# Fitting a minibinder to a strand edge of a PqqD family protein

An exposed strand edge poses a double chemical problem. Its backbone needs precisely aligned hydrogen-bond partners to replace water, while the oily and charged side chains beside it need a cover of matching shape and polarity. The target here, a PqqD family protein from Sphingomonadales, presents such a site, and a 92-residue minibinder meets it with a strand and a helix. All structures and binding effects below are inferred by computation, not observed in experiments.

Target sequence: MNLTDPITLSEDVVAREVGDETMLLDLASGTYFGLSTVGGRFWQFLEDGMSVTTARDRLLELFEVEAEELDADLTDLLGQLAQQGLIAVP

Starting binder: SIRMEFGVLIIPAKDEAEIERVIRILRAVLAREHGEPKNMKRFDELKAAYDKEVERIKATNLSDKKKSTEIKIAGLDLLLHIYALMRKAAAQ

In silico complex, binder last:
């Protein structure tokens, strides 16, 4: 998946957060997913309605990370989320 | 692996028995890696709160489907707090 692809979040996902930790439950599969700190913030931004690129820009403001490194990490995360059915390209 | 850096930790547990199995595994891991009494006490407190919530849900008049959903959400809360506990313990 590319960072510019439009995406939708599954309506069956429940998210919970404590401190910097985020976990998701997919009610459709009964599967739990633990996200990294950056991944959890990314998910929250998408839930708030941000586009992938807007969320990515917000993450660059919050974390000490190079844009190229973040873009690679987010591309991998999007691929994993799509593979697990938590997001889709419409 | 229970811990992943930037990856996604995946725990398939479609019923209560599978969640209980995961919880037993996580307790054994915590005990082996960071088994100090404060960590084990906190783990056991989290498990007890989950057990109470499951009992409360089962006693409601909700449909079986809604009870199953609410129990899964209680599992989400438990696993999240166990994960946070294990991350905190590893950082010390």
């Amino acid at each position: 998946m590319n960072l510019t692809d439009p995406i939708t979040l599954s309506e069956d996902v429940v998210a919970r957060e404590v401190g910097d930790e985020t976990m998701l439950l997919d009610l459709a599969s009964g599967t739990y997913f633990g996200l990294s700190t950056v991944g959890g913030r990314f998910w929250q931004f998408l839930e708030d309605g941000m586009s992938v690129t807007t969320a990515r820009d917000r993450l660059l403001e919050l974390f000490e990370v190079e844009a190229e490194e973040l873009d690679a990490d987010l591309t991998d995360l999007l691929g994993q989320l799509a593979q697990q059915g938590l997001i889709a390209v419409p | 692996s229970i811990r992943m850096e930037f990856g996604v930790l995946i725990i398939p547990a479609k019923d209560e028995a599978e969640i209980e199995r995961v919880i037993r595994i996580l307790r054994a891991v915590l005990a082996r890696e960071h088994g100090e009494p404060k960590n084990m006490k906190r783990f056991d407190e989290l498990k007890a709160a989950y057990d109470k919530e499951v009992e409360r849900i089962k006693a409601t008049n909700l449909s079986d489907k809604k009870k199953s959903t609410e129990i899964k959400i209680a599992g989400l809360d438990l696993l999240l707090h166990i994960y946070a506990l294990m991350r905190k313990a590893a950082a010390q």

Each mutant is compared with the parent sequence, the best design up to that point. Its swaps carry forward only if it becomes the new parent.

## The paired strand and the helix beside it

Q: What happens with tryptophan in place of Ile10, a binder strand residue that rests against the target's Phe33 and Gln84?

A: Predicted binding is reduced. Tryptophan keeps both partners, and binder Glu5 gains a backbone hydrogen bond to target Ser36. However, binder Val8 loses its packing with target Leu35 and Gln80, as does binder Leu9 with target Gly34. The bulky ring probably unsettles its neighbours.

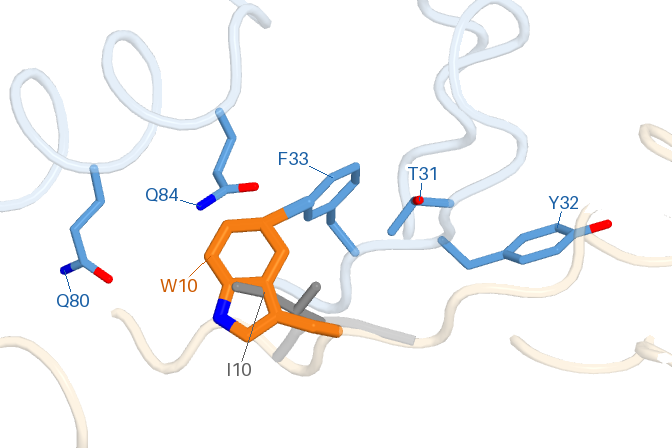
Tryptophan (orange) in place of Ile10 (gray), with target Thr31, Tyr32, Phe33, Gln80 and Gln84 in blue. Only one of the repeated predictions is pictured each time, with dashes for its possible hydrogen bonds; the text follows the consensus of the predictions, so the two can differ.

Q: On the binder's third helix, Leu80 covers target Arg16 through Val18 and Glu21 through Met23. What about asparagine in place of Leu80?

A: This mutant is predicted to bind far more weakly, and it has no reliable placement on the target. A polar amide may be costly to bury beside target Val18 and Met23.

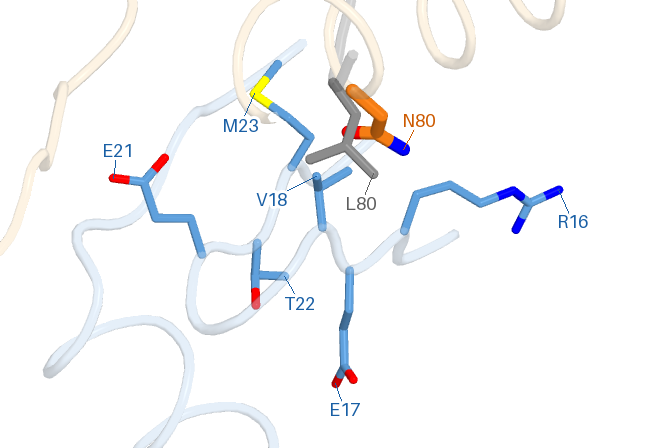
Asparagine in place of Leu80, with target Arg16, Val18, Glu21 and Met23.

Q: Suppose we put tyrosine in place of Ile10, next to target Phe33 and Gln84, and valine in place of Leu79, a helix residue touching target Met23 and Tyr32?

A: Predicted binding is greatly reduced. Tyrosine keeps target Phe33 but trades Gln84 for Thr31, while valine retains leucine's partners. Backbone hydrogen bonds appear from binder Lys14 and Leu76 to target Gly30 and Tyr32, respectively, yet binder Ile19 leaves target Tyr32 and binder Leu76 leaves target Leu24. Poorer packing may outweigh the added bonds, though neither swap can be singled out.

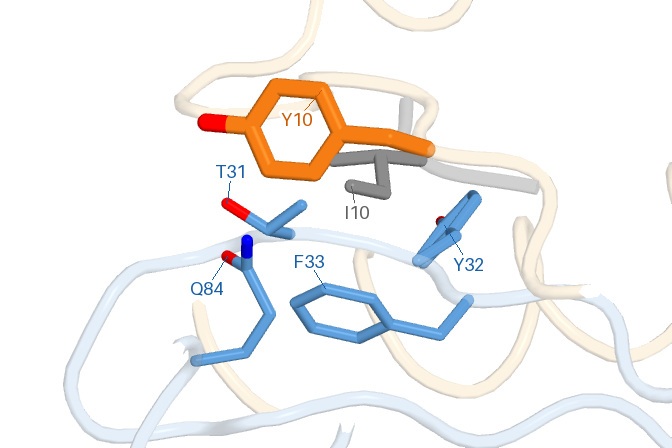
Tyrosine in place of Ile10, with target Thr31, Tyr32, Phe33 and Gln84.

Q: The helix residue Leu76 sits among target Val14, Arg16, Met23, Leu24, Leu25 and Tyr32. How does tryptophan in place of Leu76 fare?

A: The swap is predicted to be very harmful, and the complex becomes uncertain. This largely oily hollow probably has room for leucine but not for a double ring.

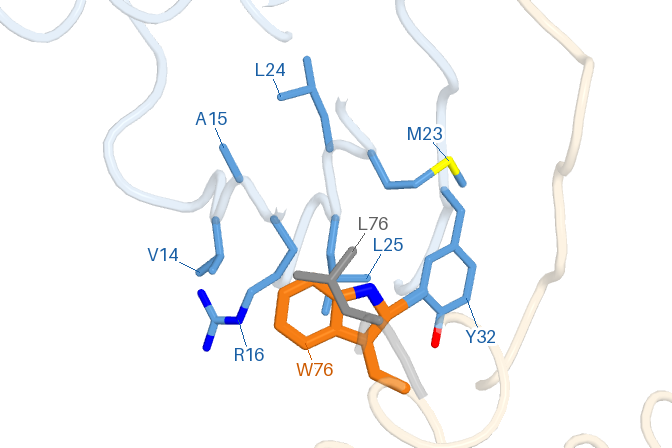
Tryptophan in place of Leu76, with target Val14, Arg16, Met23, Leu25 and Tyr32.

Q: What of glutamate in place of Lys72, a helix residue with a backbone hydrogen bond to target Tyr32, together with alanine in place of Leu80, which covers the patch around target Val18 and Met23?

A: Predicted binding is improved, and this mutant becomes the parent sequence. Glu72 keeps the hydrogen bond, while Ala80 touches only target Arg16. Binder Leu79 loses target Met23, but binder Tyr83 now reaches target Gly34 and Leu35, hydrogen-bonding to the latter's backbone. Alanine may let the helix resettle without burying a polar group as asparagine would, but the gain belongs to the pair of swaps.

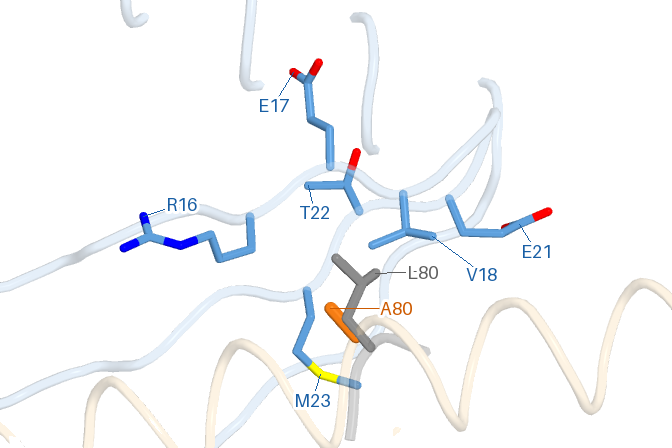
Alanine in place of Leu80, with target Arg16, Val18, Glu21 and Met23.

Q: Binder Tyr83 now spans target Glu21, Met23, Gly34 and Leu35. What follows from threonine in place of Tyr83?

A: Predicted binding is sharply reduced, with no dependable bound arrangement. Threonine also carries a hydroxyl, but is presumably too short to reach the target backbone or replace the ring's broad surface.

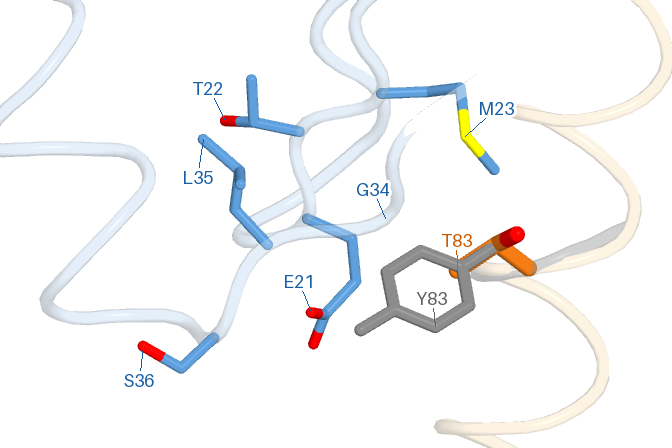
Threonine in place of Tyr83, overlaid on the parent's pose, with target Glu21, Met23, Gly34 and Leu35.

## The strand edge and the binder's loops

Q: In the binder's strand, Leu9 lies against target Gly34, and their backbones share a hydrogen bond. What does proline in place of Leu9 do?

A: It is predicted to be very harmful, leaving the binder's position unresolved. Proline lacks an amide hydrogen and restricts the backbone, so it likely disrupts strand pairing.

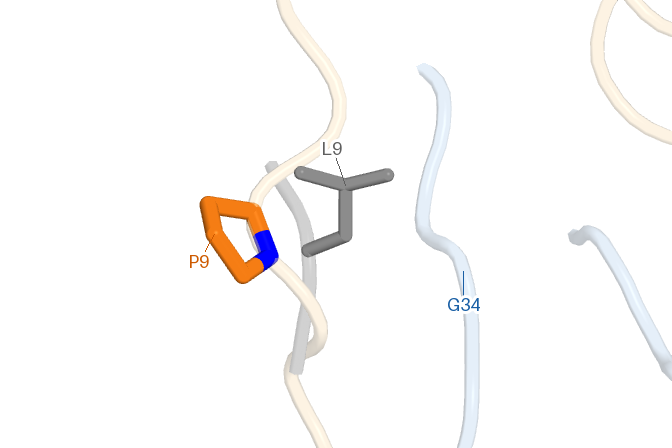
Proline in place of Leu9, overlaid on the parent's pose, with target Gly34.

Q: And glycine in place of Leu9, opposite the same target Gly34?

A: The mutant is predicted to bind much more weakly and cannot be placed reliably. Glycine keeps the amide hydrogen but is very flexible and offers little packing. Together, these mutants suggest a need for a residue that holds a strand's shape.

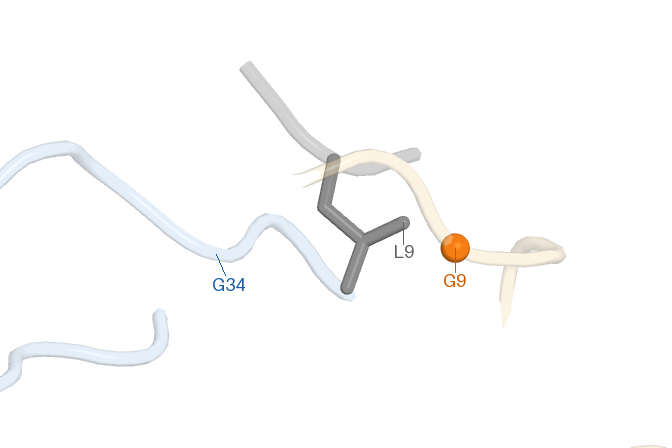
Glycine in place of Leu9, overlaid on the parent's pose, with target Gly34.

Q: The binder's loop residue Gly7 only grazes target Gly34 and Ser36. What should we expect from glutamine in place of Gly7?

A: Predicted binding is greatly reduced, and no clear complex emerges. The loop may need backbone angles that favor glycine, or may lack room for a side chain.

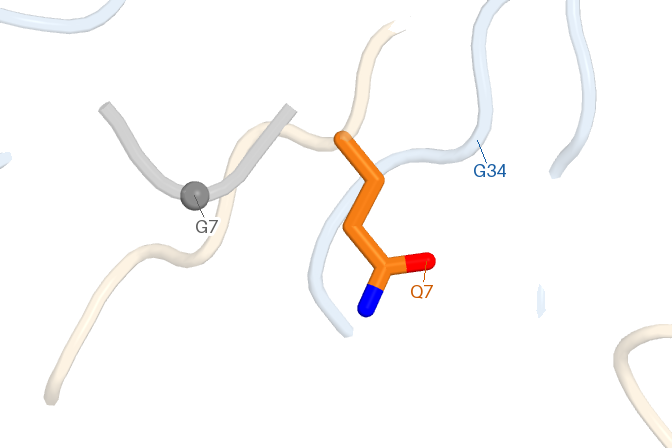
Glutamine in place of Gly7, overlaid on the parent's pose, with target Gly34.

Q: How about glutamine in place of Glu36, a binder loop residue that makes no lasting contact with the target?

A: This swap is predicted to be very harmful. Glutamine makes no lasting contact either, so the contacts do not explain the result.

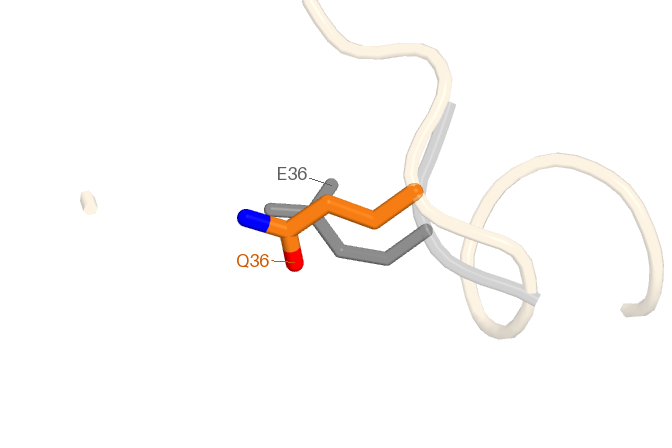
Glutamine in place of Glu36, with no target residue near enough to draw.

Q: The binder's loop residue Lys14 brushes target Ser29 and Gly30. What comes of reversing its charge, with glutamate in place of Lys14?

A: The mutant is predicted to bind far more weakly, and its placement is uncertain. Added negative charge may be unwelcome near this acidic target, but such light contacts do not establish a cause.

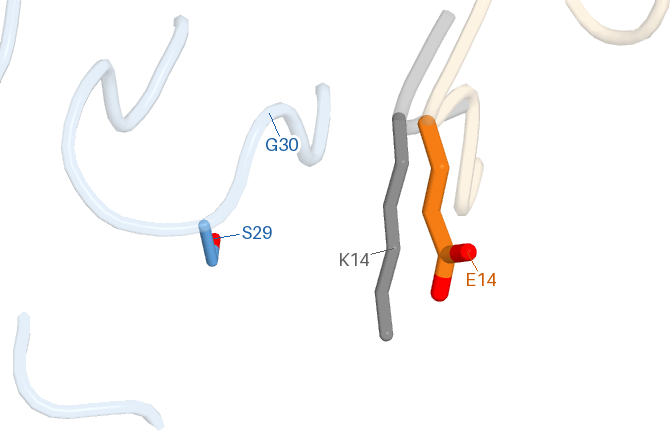
Glutamate in place of Lys14, with target Ser29 and Gly30.

Q: In a binder loop, Ala13 pairs its backbone with target Gly30 and touches target Tyr32, while on the helix Ala84 meets target Val18 and Glu21. What happens with histidine in place of Ala13 and isoleucine in place of Ala84?

A: Predicted binding is much reduced, without a trustworthy model of the complex. Either larger side chain could crowd a close approach to the target.

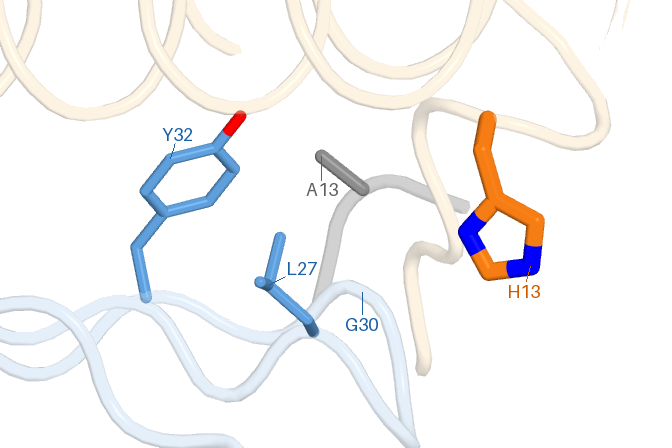
Histidine in place of Ala13, overlaid on the parent's pose, with target Leu27, Gly30 and Tyr32.

## The helix end and the strand's flanks

Q: Binder Tyr83 bridges target Glu21 and Met23 to Gly34 and Leu35, and binder Ala84 adjoins target Val18 and Glu21. What about arginine in place of Tyr83 with leucine in place of Ala84?

A: The pair is predicted to be very harmful, and the binding geometry is unresolved. Although arginine could in principle attract target Glu21, losing the ring may be costly, as with threonine. Leucine's bulk could also contribute.

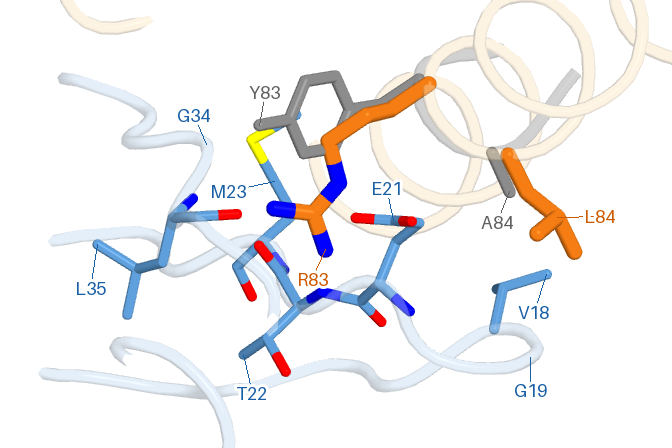
Arginine in place of Tyr83 and leucine in place of Ala84, overlaid on the parent's pose, with target Val18, Glu21, Met23 and Leu35.

Q: What does glutamine in place of Ala13 do alone, where the binder meets target Gly30 and Tyr32?

A: Predicted binding is greatly reduced, and the binder finds no well-defined position. As with the histidine mutant, a plausible reading is that backbone pairing here leaves space only for a small side chain.

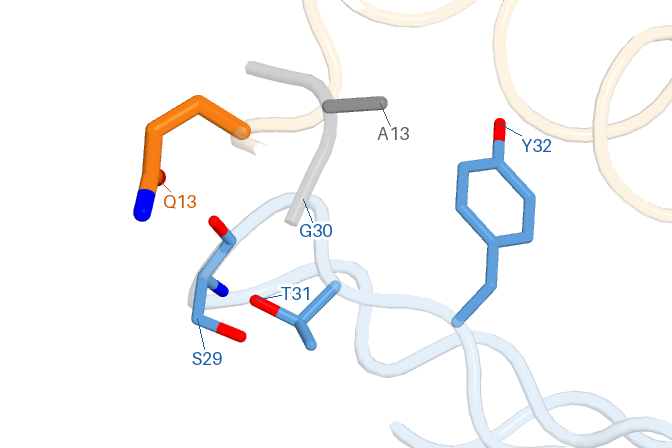
Glutamine in place of Ala13, overlaid on the parent's pose, with target Ser29, Gly30, Thr31 and Tyr32.

Q: On the binder's first strand, Glu5 hydrogen-bonds to target Gln80. How does tyrosine in place of Glu5 fare?

A: This mutant is predicted to bind much more weakly, with its contacts too uncertain to read. A bulky phenol may be unable to reproduce the carboxylate's hydrogen bond.

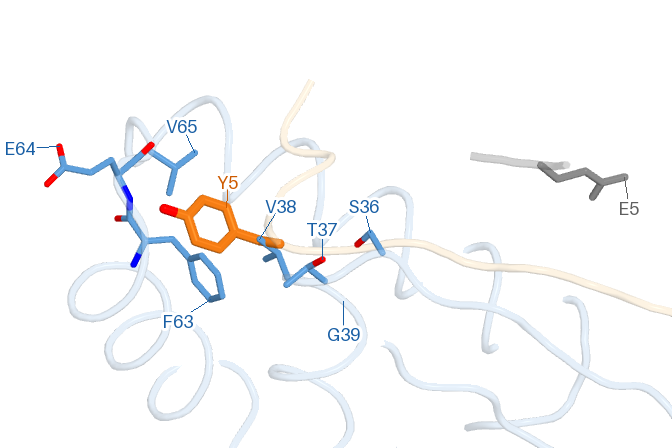
Tyrosine in place of Glu5, overlaid on the parent's pose, with target Ser36, Thr37, Val38 and Phe63.

Q: In the parent sequence, the loop residue Phe6 leans against target Asp76. What follows from asparagine in place of Phe6?

A: The swap is predicted to be helpful and joins the parent sequence. Asn6 makes only glancing contact with target Asp76 and Gln80. A small amide probably suits this polar rim better than an oily ring, which can keep water from a carboxylate.

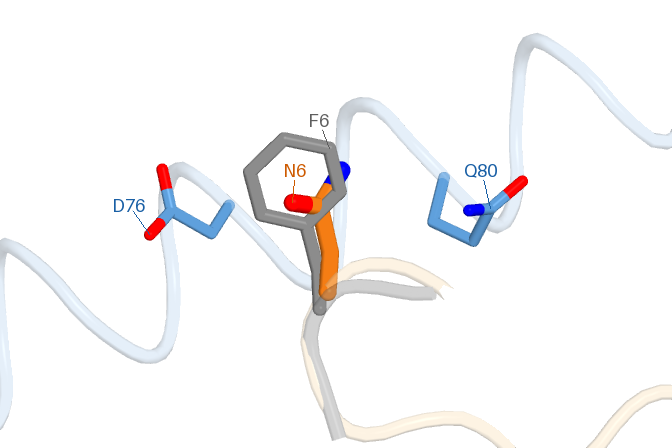
Asparagine in place of Phe6, with target Asp76 and Gln80.

## Around the target's Tyr32

Q: The binder's strand residue Pro12 skims target Gly30 and Thr31, and its helix residue Gly75 just reaches target Tyr32. What of glutamate in place of Pro12 with tryptophan in place of Gly75?

A: Predicted binding is sharply reduced. Glutamate settles against target Thr31, tryptophan meets target Tyr32, and binder Leu79 regains target Met23. But binder Ile11 and Ala13 lose their packing with that tyrosine, and Ala13 loses its backbone bond to target Gly30. Either swap may be displacing contacts more valuable than those it adds.

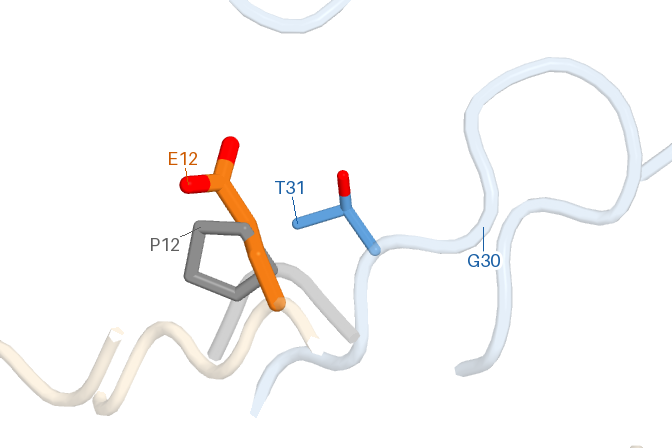
Glutamate in place of Pro12, with target Gly30 and Thr31.

Q: Binder Ile11 lies against target Tyr32 and pairs with its backbone, while binder His81 touches target Val18 from the helix. What happens with leucine in place of Ile11 and tyrosine in place of His81?

A: The mutant is predicted to bind far more weakly, and no convincing complex results. Leucine lacks the branching near the backbone that suits isoleucine to strands, and tyrosine is larger than histidine. Either could be responsible.

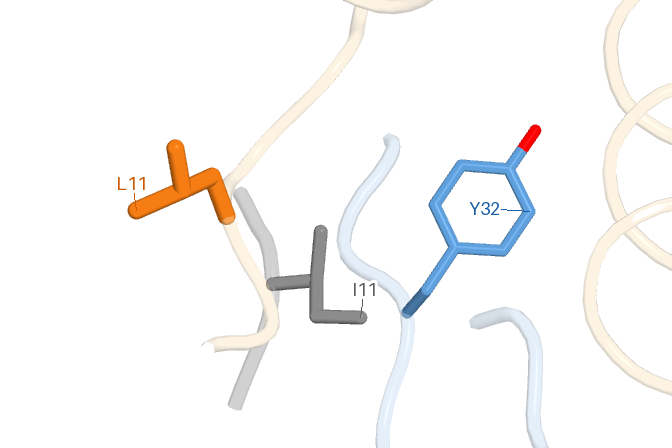
Leucine in place of Ile11, with target Tyr32.

Q: Binder Glu72 makes a backbone hydrogen bond to target Tyr32. What does histidine in place of Glu72 do?

A: This mutant is predicted to bind more tightly and becomes the parent sequence. His72 keeps the bond and nestles against target Leu25, Gly30 and Tyr32, while binder Thr69 picks up contact with target Leu27. A flat, mostly neutral ring likely fits this uncharged patch better than lysine or glutamate, neither of which shows that packing.

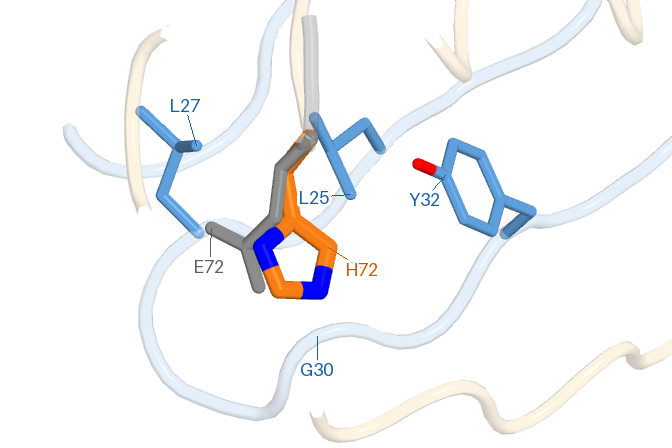
Histidine in place of Glu72, with target Leu25, Leu27, Gly30 and Tyr32.

## The whole interface

The best design of the series carries asparagine in place of Phe6, histidine in place of Lys72 and alanine in place of Leu80. It is predicted to bind far more tightly than the start, and its interface is modelled with confidence.

Final binder: SIRMENGVLIIPAKDEAEIERVIRILRAVLAREHGEPKNMKRFDELKAAYDKEVERIKATNLSDKKKSTEIHIAGLDLLAHIYALMRKAAAQ

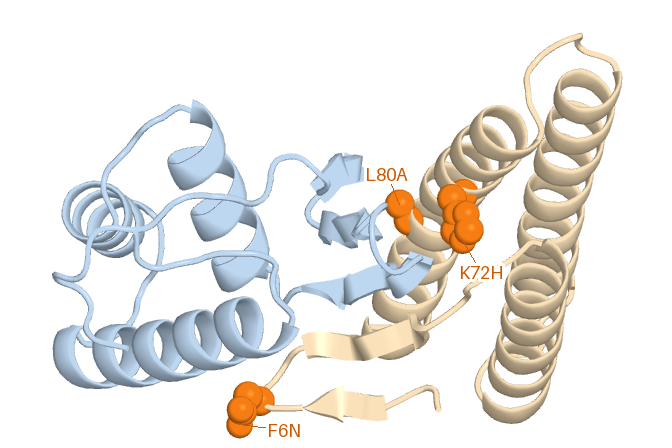
The final complex, with the target pale blue, the binder pale orange and side chains that differ from the start as orange spheres.

The predictions favor a binder whose backbone at Leu9, Ile11 and Ala13 pairs with target Gly34, Tyr32 and Gly30. That segment does best with medium-sized, oily residues, including Val8 and Ile10 against target Phe33, flanked by glycine at binder position 7 and alanine at 13.

Along the helix, they favor Leu76 in the oily hollow, Leu79 beside it, a compact ring at 72, and Tyr83 reaching the backbone of target Leu35. Alanine appears to suit binder positions 80 and 84, though that evidence comes from paired swaps. At the rim, binder Asp77 and Arg87 form salt bridges with target Arg16 and Glu21, and a small polar residue is preferred at binder position 6.

In the binder, the predictions argue against proline or glycine at 9, large rings at 10 and 76, extra bulk at 7 and 13, an amide at 80, and losing the ring at 83. They also favor keeping Glu5, Lys14 and Glu36, a reminder that residues with little or no target contact are not necessarily free to change.